# Mutations in a minibinder against CheW

The binder covers a surface of CheW, a chemotaxis coupling protein from Bacillota, where hydrophobic side chains from strands, loops and a helix come together. A proline-rich loop and several charged residues border this patch.

Target sequence: MADNRNEEQAVVFYLREQTYGIDIDSVLEIIRMESIVQVPGTPHFIEGIINLRGRIVPVMDLARWFGLEASEITSSSRIIIVEAGESTVGMIVDSVSEVLRFPVSCIEPPPPMIGNMEFIRGVALFDQRMIILLELARVLREEEKTALDQLDMNALKSYV

Starting binder, 72 residues: PPVSRKFKRIAKKYLKKVKRMEERNESSPFPLDVMYYVLYIIKKRLEEFGDDEELEEIFKEIFEIFEKMKNQ

Predicted starting complex, target first:
């Protein structure tokens, strides 16, 4: 039987000049840019909301979240819809490259005592590429998740 | 495994990206955290497999840029 515990499968995407990966099991779908509606009272890290087939999804700019300059929106830009813990959120990225399957042995574990990198699960060194693997459950801290949970989705529906 | 040609290519590609970040005068905390992670990986490979002059130079170049960006 195939031993999936020895392999990882990640959605690979780009922000600026860096390559990132997230666990495919956390990805609900990847969509092209849609009109993002800005809504008063949303948490500061939320660019706005979209209507995804009747479901309201808050959207964040992942580059801004990382402290980089905001993404330049192009025809290559995508929104990755993910489950980050109990929350569903869209993440704007510069482009999505591929779904990549690679051995777990390619993942370098984090250094001990890195306090600021709790959302980096590891770095995969595969196929001459360095891929920064994110732990989506930790990208948003508990206070940000609480802020998302406090959004009044019924009131937000009037904006989309 | 020993320090491979593939690993050195990856490290060289990363150094090029870091040099471009320096040219753009980027100093946000997250790129610095990634640079620290990469320096750690390279250091482990140098400690595990002994001296490799090319990899040592790559380490030094990344480290110098890291220190400059940290001080910005």
């Amino acid at each position: 039987m195939a031993d999936n515990r020895n392999e990882e499968q990640a959605v690979v995407f780009y922000l600026r000049e860096q390559t990132y990966g997230i666990d495919i099991d956390s990805v609900l779908e990847i969509i092209r840019m849609e009109s993002i509606v800005q809504v008063p009272g949303t948490p500061h890290f939320i660019e706005g909301i979209i209507n995804l087939r009747g479901r309201i999804v808050p959207v964040m700019d992942l580059a801004r979240w990382f402290g980089l300059e905001a993404s330049e929106i192009t025809s290559s830009s995508r929104i990755i819809i993910v489950e980050a813990g109990e929350s569903t959120v869209g993440m704007i990225v510069d482009s999505v490259s591929e779904v990549l399957r690679f051995p777990v042995s390619c993942i370098e574990p984090p250094p001990p005592m890195i306090g600021n990198m709790e959302f980096i699960r590891g770095v995969a060194l595969f196929d001459q590429r360095m891929i920064i693997l994110l732990e989506l459950a930790r990208v948003l801290r508990e206070e940000e998740k609480t802020a998302l949970d406090q959004l009044d989705m019924n009131a937000l529906k009037s904006y989309v | 495994p020993p320090v491979s040609r593939k690993f050195k290519r990856i490290a060289k590609k990363y150094l090029k990206k870091v040099k471009r970040m320096e040219e753009r005068n980027e100093s946000s905390p997250f790129p610095l955290d990634v640079m620290y992670y990469v320096l750690y990986i390279i250091k482990k490979r140098l400690e595990e497999f002994g001296d490799d002059e090319e990899l040592e130079e790559i380490f030094k170049e990344i480290f110098e840029i890291f220190e400059k960006m940290k001080n910005q």

Binder helix 2 lies across the hydrophobic patch and the proline-rich loop, while helix 1 reaches from target L125 to target E17. All structures and effects described here are computational predictions, assessed at the interface rather than measured. Each trial mutates the parent sequence, meaning the best binder so far, and is compared with it.

## Trial 1: F30H

F30H is predicted to impair binding severely. In binder helix 2, F30 nestles among target Y20, F66, F119 and I120. The histidine variant cannot be placed reliably on CheW, plausibly because a smaller, polar ring suits this hydrophobic pocket poorly.

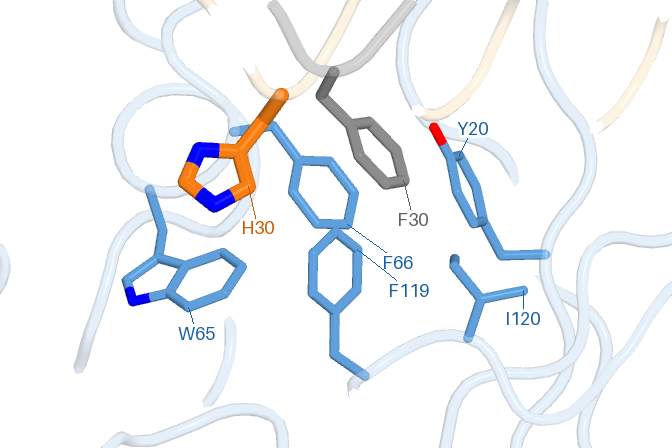
F30H near target Y20, F66, F119 and I120, with the old side chain gray, the new one orange and target residues blue. Throughout, dashed lines are the polar contacts of just the one model drawn; the discussion ignores those that don't recur across predictions.

## Trial 2: F30H and Y40W

The predicted effect of F30H with Y40W is negative. Binder Y40, also in helix 2, normally rests against target P111 and P112. The penalty is milder than with F30H alone, but the binding arrangement is too uncertain to show what tryptophan contributes.

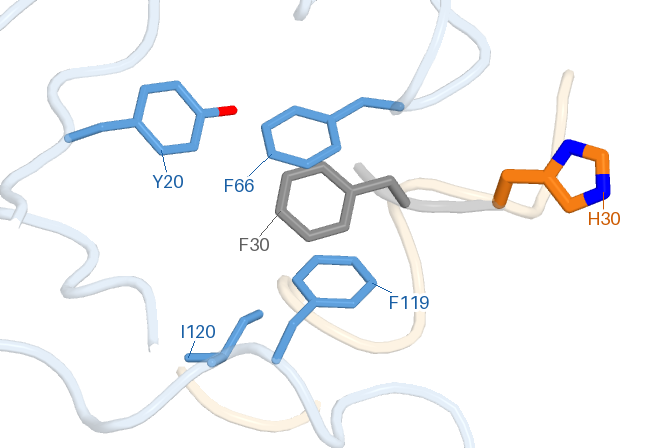
F30H overlaid on the parent's pose, with target Y20, F66, F119 and I120.

## Trial 3: F7Y

F7Y has a strongly negative predicted effect. F7 in binder helix 1 contacts target L125, and the variant yields no dependable complex. The added hydroxyl may be costly to accommodate beside a nonpolar leucine.

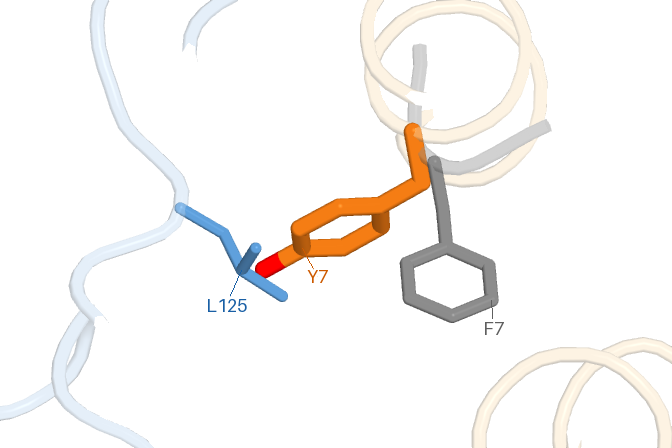
F7Y beside target L125.

## Trial 4: F30Y

F30Y is predicted to impair binding. Tyrosine retains an aromatic ring, yet the binder's placement becomes uncertain. The pocket around target F66 and F119 may offer no partner for a buried hydroxyl.

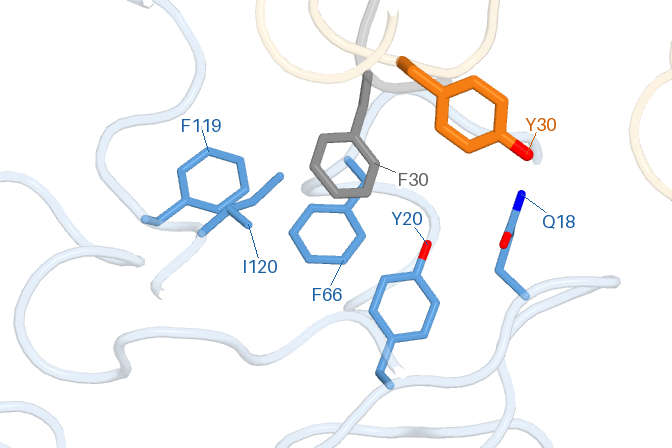
F30Y overlaid on the parent's pose, with target Q18, Y20, F66 and F119.

## Trial 5: E26V and F30Q

Together, E26V and F30Q are predicted to impair binding greatly. Valine cannot keep the salt bridge from binder loop residue E26 to target R16, and glutamine replaces the pocket-filling ring with a polar amide. No reliable complex emerges, and the two effects cannot be separated.

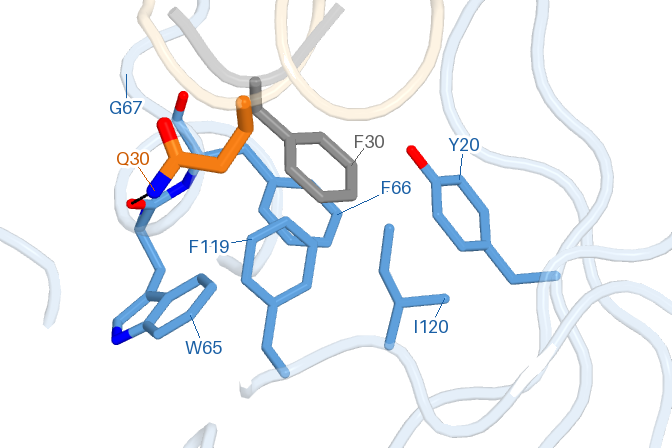
F30Q with target Y20, W65, F66 and F119.

## Trial 6: P31N

The predicted effect of P31N is strongly positive. Early in binder helix 2, proline leans on target L68, whereas asparagine only grazes target F66 and L68. Elsewhere, binder K6, F30 and Y40 gain contacts with target Q128, L134 and P110, respectively, although binder Y37 loses a hydrogen bond to the target P109 backbone.

Asparagine's own contacts do not explain the gain; removing the rigid proline may let the helix settle more closely. P31N is carried forward in the parent sequence.

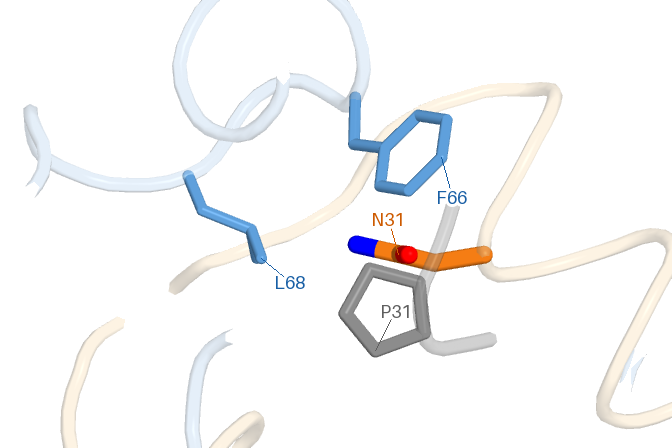
P31N beside target F66 and L68.

## Trial 7: K6A and F7L

K6A with F7L leaves predicted binding essentially unchanged, and neither is kept. These smaller helix 1 residues loosen contact with target Q128 and L125, while binder E26 gains a hydrogen bond to the target E69 backbone. Considered alongside F7Y, this suggests that nonpolar character matters more than aromaticity at binder position 7.

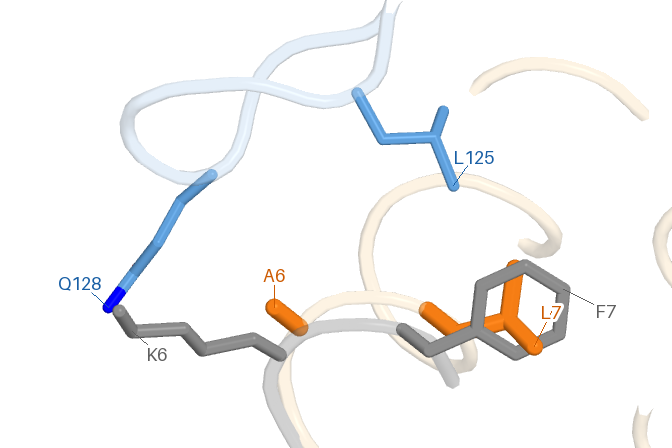
K6A and F7L with target L125 and Q128.

## Trial 8: D33G

D33G is predicted to impair binding sharply. D33 in binder helix 2 lies against target M117, which glycine hardly reaches. The binder shifts, bringing its R9 against target Q128 but separating its F30 from target L134 and its Y40 from target P110. Glycine's flexibility may also weaken the helix.

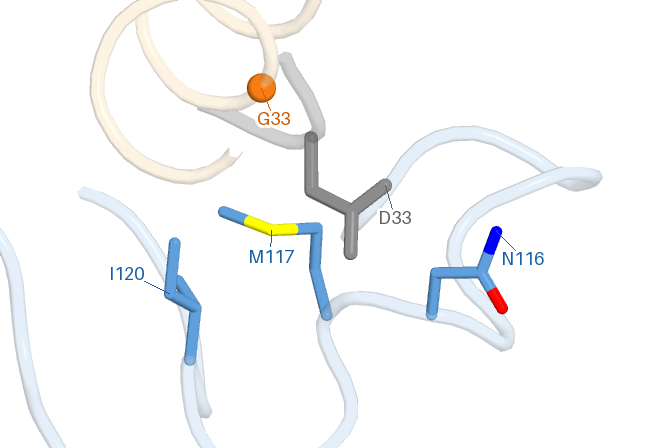
D33G near target N116, M117 and I120.

## Trial 9: K17N and F30D

For K17N with F30D, the predicted effect is strongly negative. In the parent, helix 1 residue K17 contacts target Q18 and hydrogen-bonds to the target R16 backbone. The variant has no well-defined placement. Burying aspartate in the hydrophobic pocket is probably costly, though K17N may contribute.

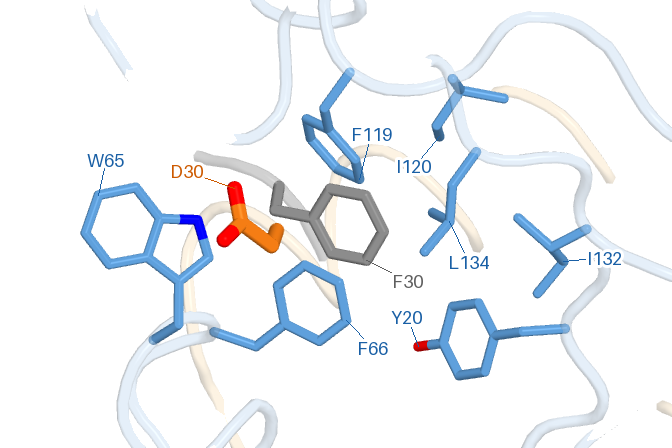
F30D among target Y20, F66, F119, I120 and L134.

## Trial 10: S28T and I41H

S28T and I41H together are predicted to impair binding severely. Binder loop residue S28 normally hydrogen-bonds to the target F66 backbone, and I41 in helix 2 meets target E108 and V123. Either branching in the loop or polarity beside the valine could be responsible; the complex is too uncertain to tell.

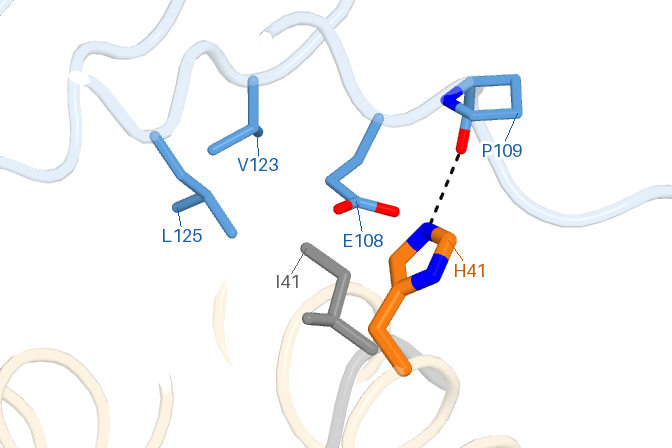
I41H with target E108, P109, V123 and L125.

## Trial 11: K17I and R20K

K17I with R20K is predicted to improve binding. In binder helix 1, I17 gives up lysine's hydrogen bond to the target R16 backbone and lies against target E17 and Q18. Binder K20 touches target E17 without arginine's salt bridge. Close nonpolar contact may outweigh those polar bonds, but neither mutation is tested alone. Both join the parent sequence.

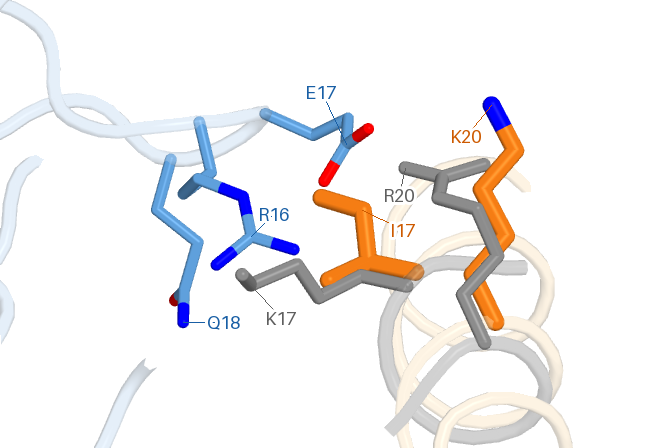
K17I and R20K beside target R16, E17 and Q18.

## Trial 12: K6S and E56L

The predicted effect of K6S with E56L is neutral, so the parent sequence stands. Serine retains little of lysine's contact with target Q128, and binder position 56, in helix 3, makes no consistent target contact with either side chain.

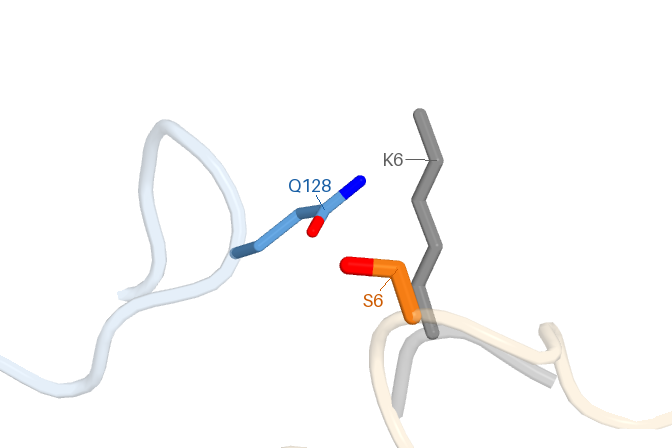
K6S beside target Q128.

## Trial 13: M21E and F30H

Combining M21E and F30H has a negative predicted effect. Binder position 21, in helix 1, loses a faint contact with target Q18. Histidine still meets target F66 and F119 but loses Y20, I120 and L134, and binder Y40 leaves target P110. Poorer pocket filling would fit the earlier F30H result, although M21E may add to the cost.

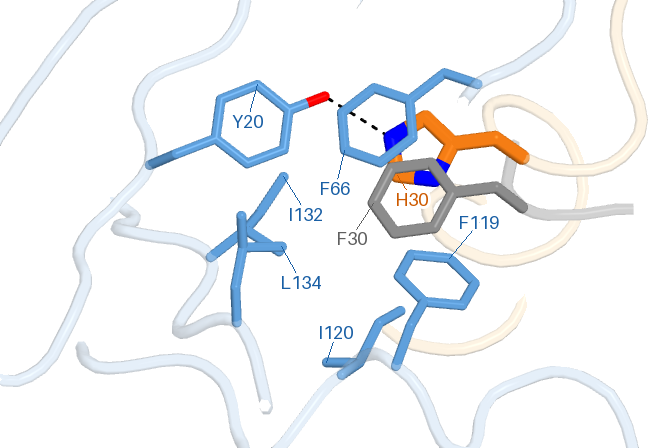
F30H among target Y20, F66, F119, I120 and L134.

## Trial 14: R9K and D33G

R9K with D33G is predicted to impair binding. In binder helix 1, position 9 loses its glancing contact with target Q128, while glycine only brushes target M117 and I120. The direction agrees with D33G alone, making glycine the likelier cause.

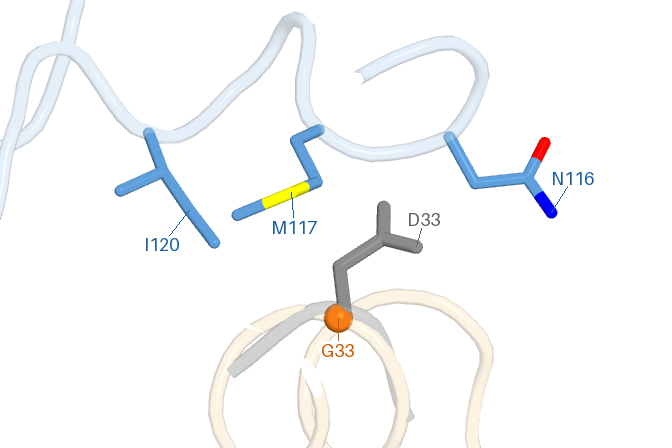
D33G with target N116, M117 and I120.

## Trial 15: K6S

K6S alone makes no appreciable difference to predicted binding and is not retained. Contact with target Q128 again fades, suggesting that it contributes little.

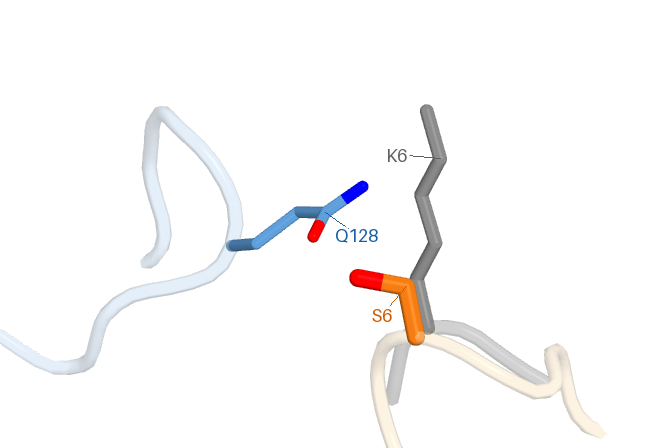
K6S near target Q128.

## Trial 16: I17V and R45K

I17V with R45K has a neutral predicted effect, leaving the parent sequence in place. Binder V17 still contacts target E17 and Q18, and K45 in helix 2 preserves the salt bridge to target E108. Both conservative replacements appear to do the original residues' jobs.

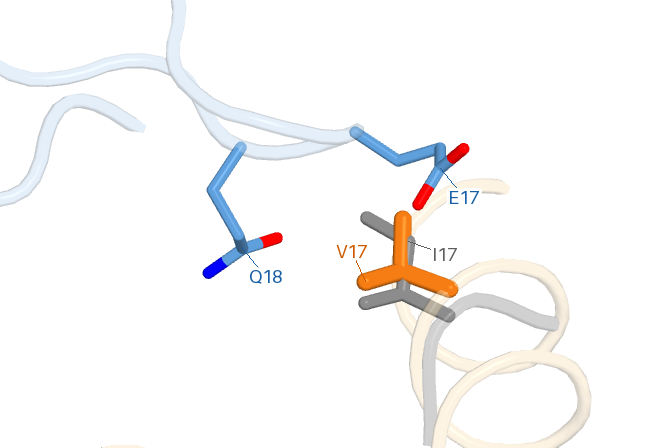
I17V beside target E17 and Q18.

## Trial 17: Y37F and R45V

Y37F and R45V together are predicted to impair binding. In binder helix 2, phenylalanine stays against target P109 to P111 but lacks tyrosine's hydrogen bond to the target E108 backbone, while valine forfeits the salt bridge to that same glutamate. New polar bonds from binder K13, N31 and K44 to target Q128, Q18 and E108, respectively, apparently do not compensate. Either mutation could be responsible.

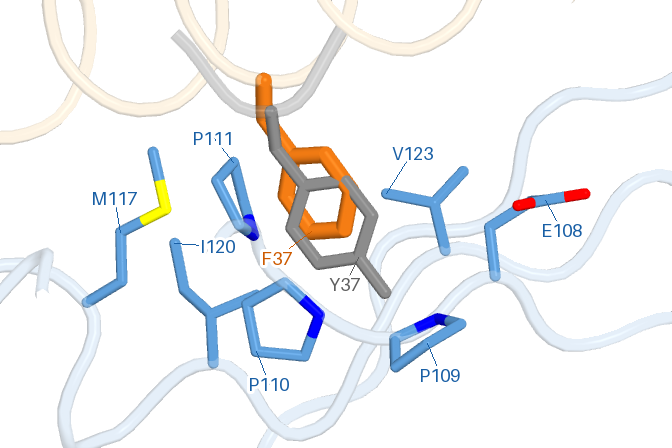
Y37F with target E108, P109, P110, P111 and V123.

## Trial 18: D33G and F63Y

The predicted effect of D33G with F63Y is negative. Glycine again weakens contact with target M117, while binder position 63, in helix 3, has no lasting target contact before or after. The earlier glycine variants point to D33G, though an indirect effect of F63Y remains possible.

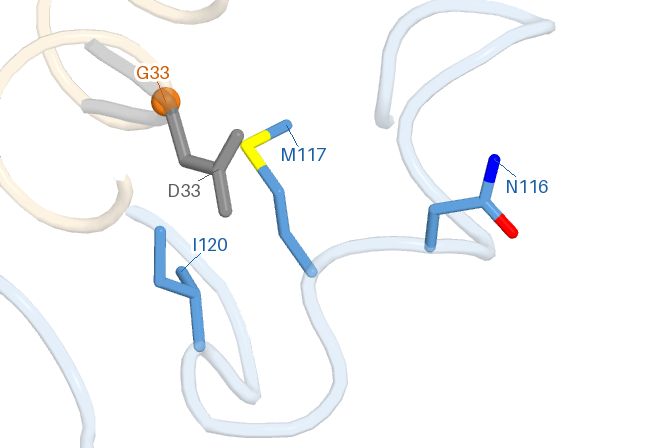
D33G beside target N116, M117 and I120.

## Final design: K17I, R20K and P31N

The best design comes from trial 11. Its mutations are together predicted to improve binding greatly over the start, and its interface is modelled with confidence.

Final sequence: PPVSRKFKRIAKKYLKIVKKMEERNESSPFNLDVMYYVLYIIKKRLEEFGDDEELEEIFKEIFEIFEKMKNQ

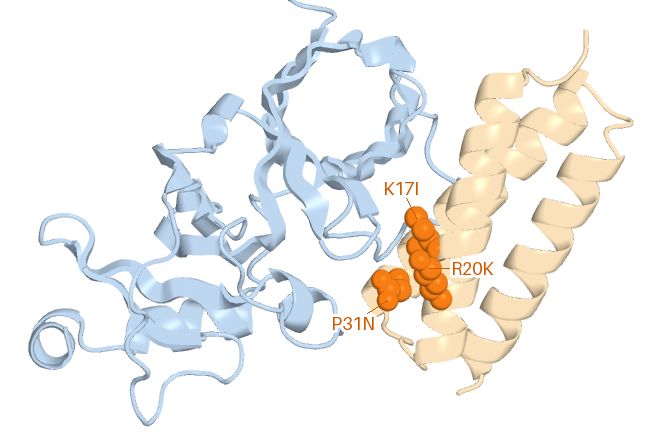
The final complex, with CheW pale blue, the binder pale orange and the side chains changed by K17I, R20K and P31N as orange spheres.

## What CheW wants from a binder

The predictions favor a hydrophobic face on binder helix 2. Phenylalanine at position 30 fills the pocket of target Y20, F66, F119, I120 and L134. Binder Y36, Y37 and Y40 line the target's proline-rich loop, while binder V34, V38 and I41 cover its strands. Polar bonds to target E108 also appear useful, supplied by tyrosine at binder position 37 and arginine or lysine at 45. At binder position 31, asparagine is strongly preferred to proline.

On binder helix 1, the predictions favor nonpolar phenylalanine or leucine at 7, and isoleucine or valine at 17 alongside lysine at 20, while position 6 tolerates small residues. They argue against polar or charged replacements for F30, an added hydroxyl at 7 or 30, and glycine at 33.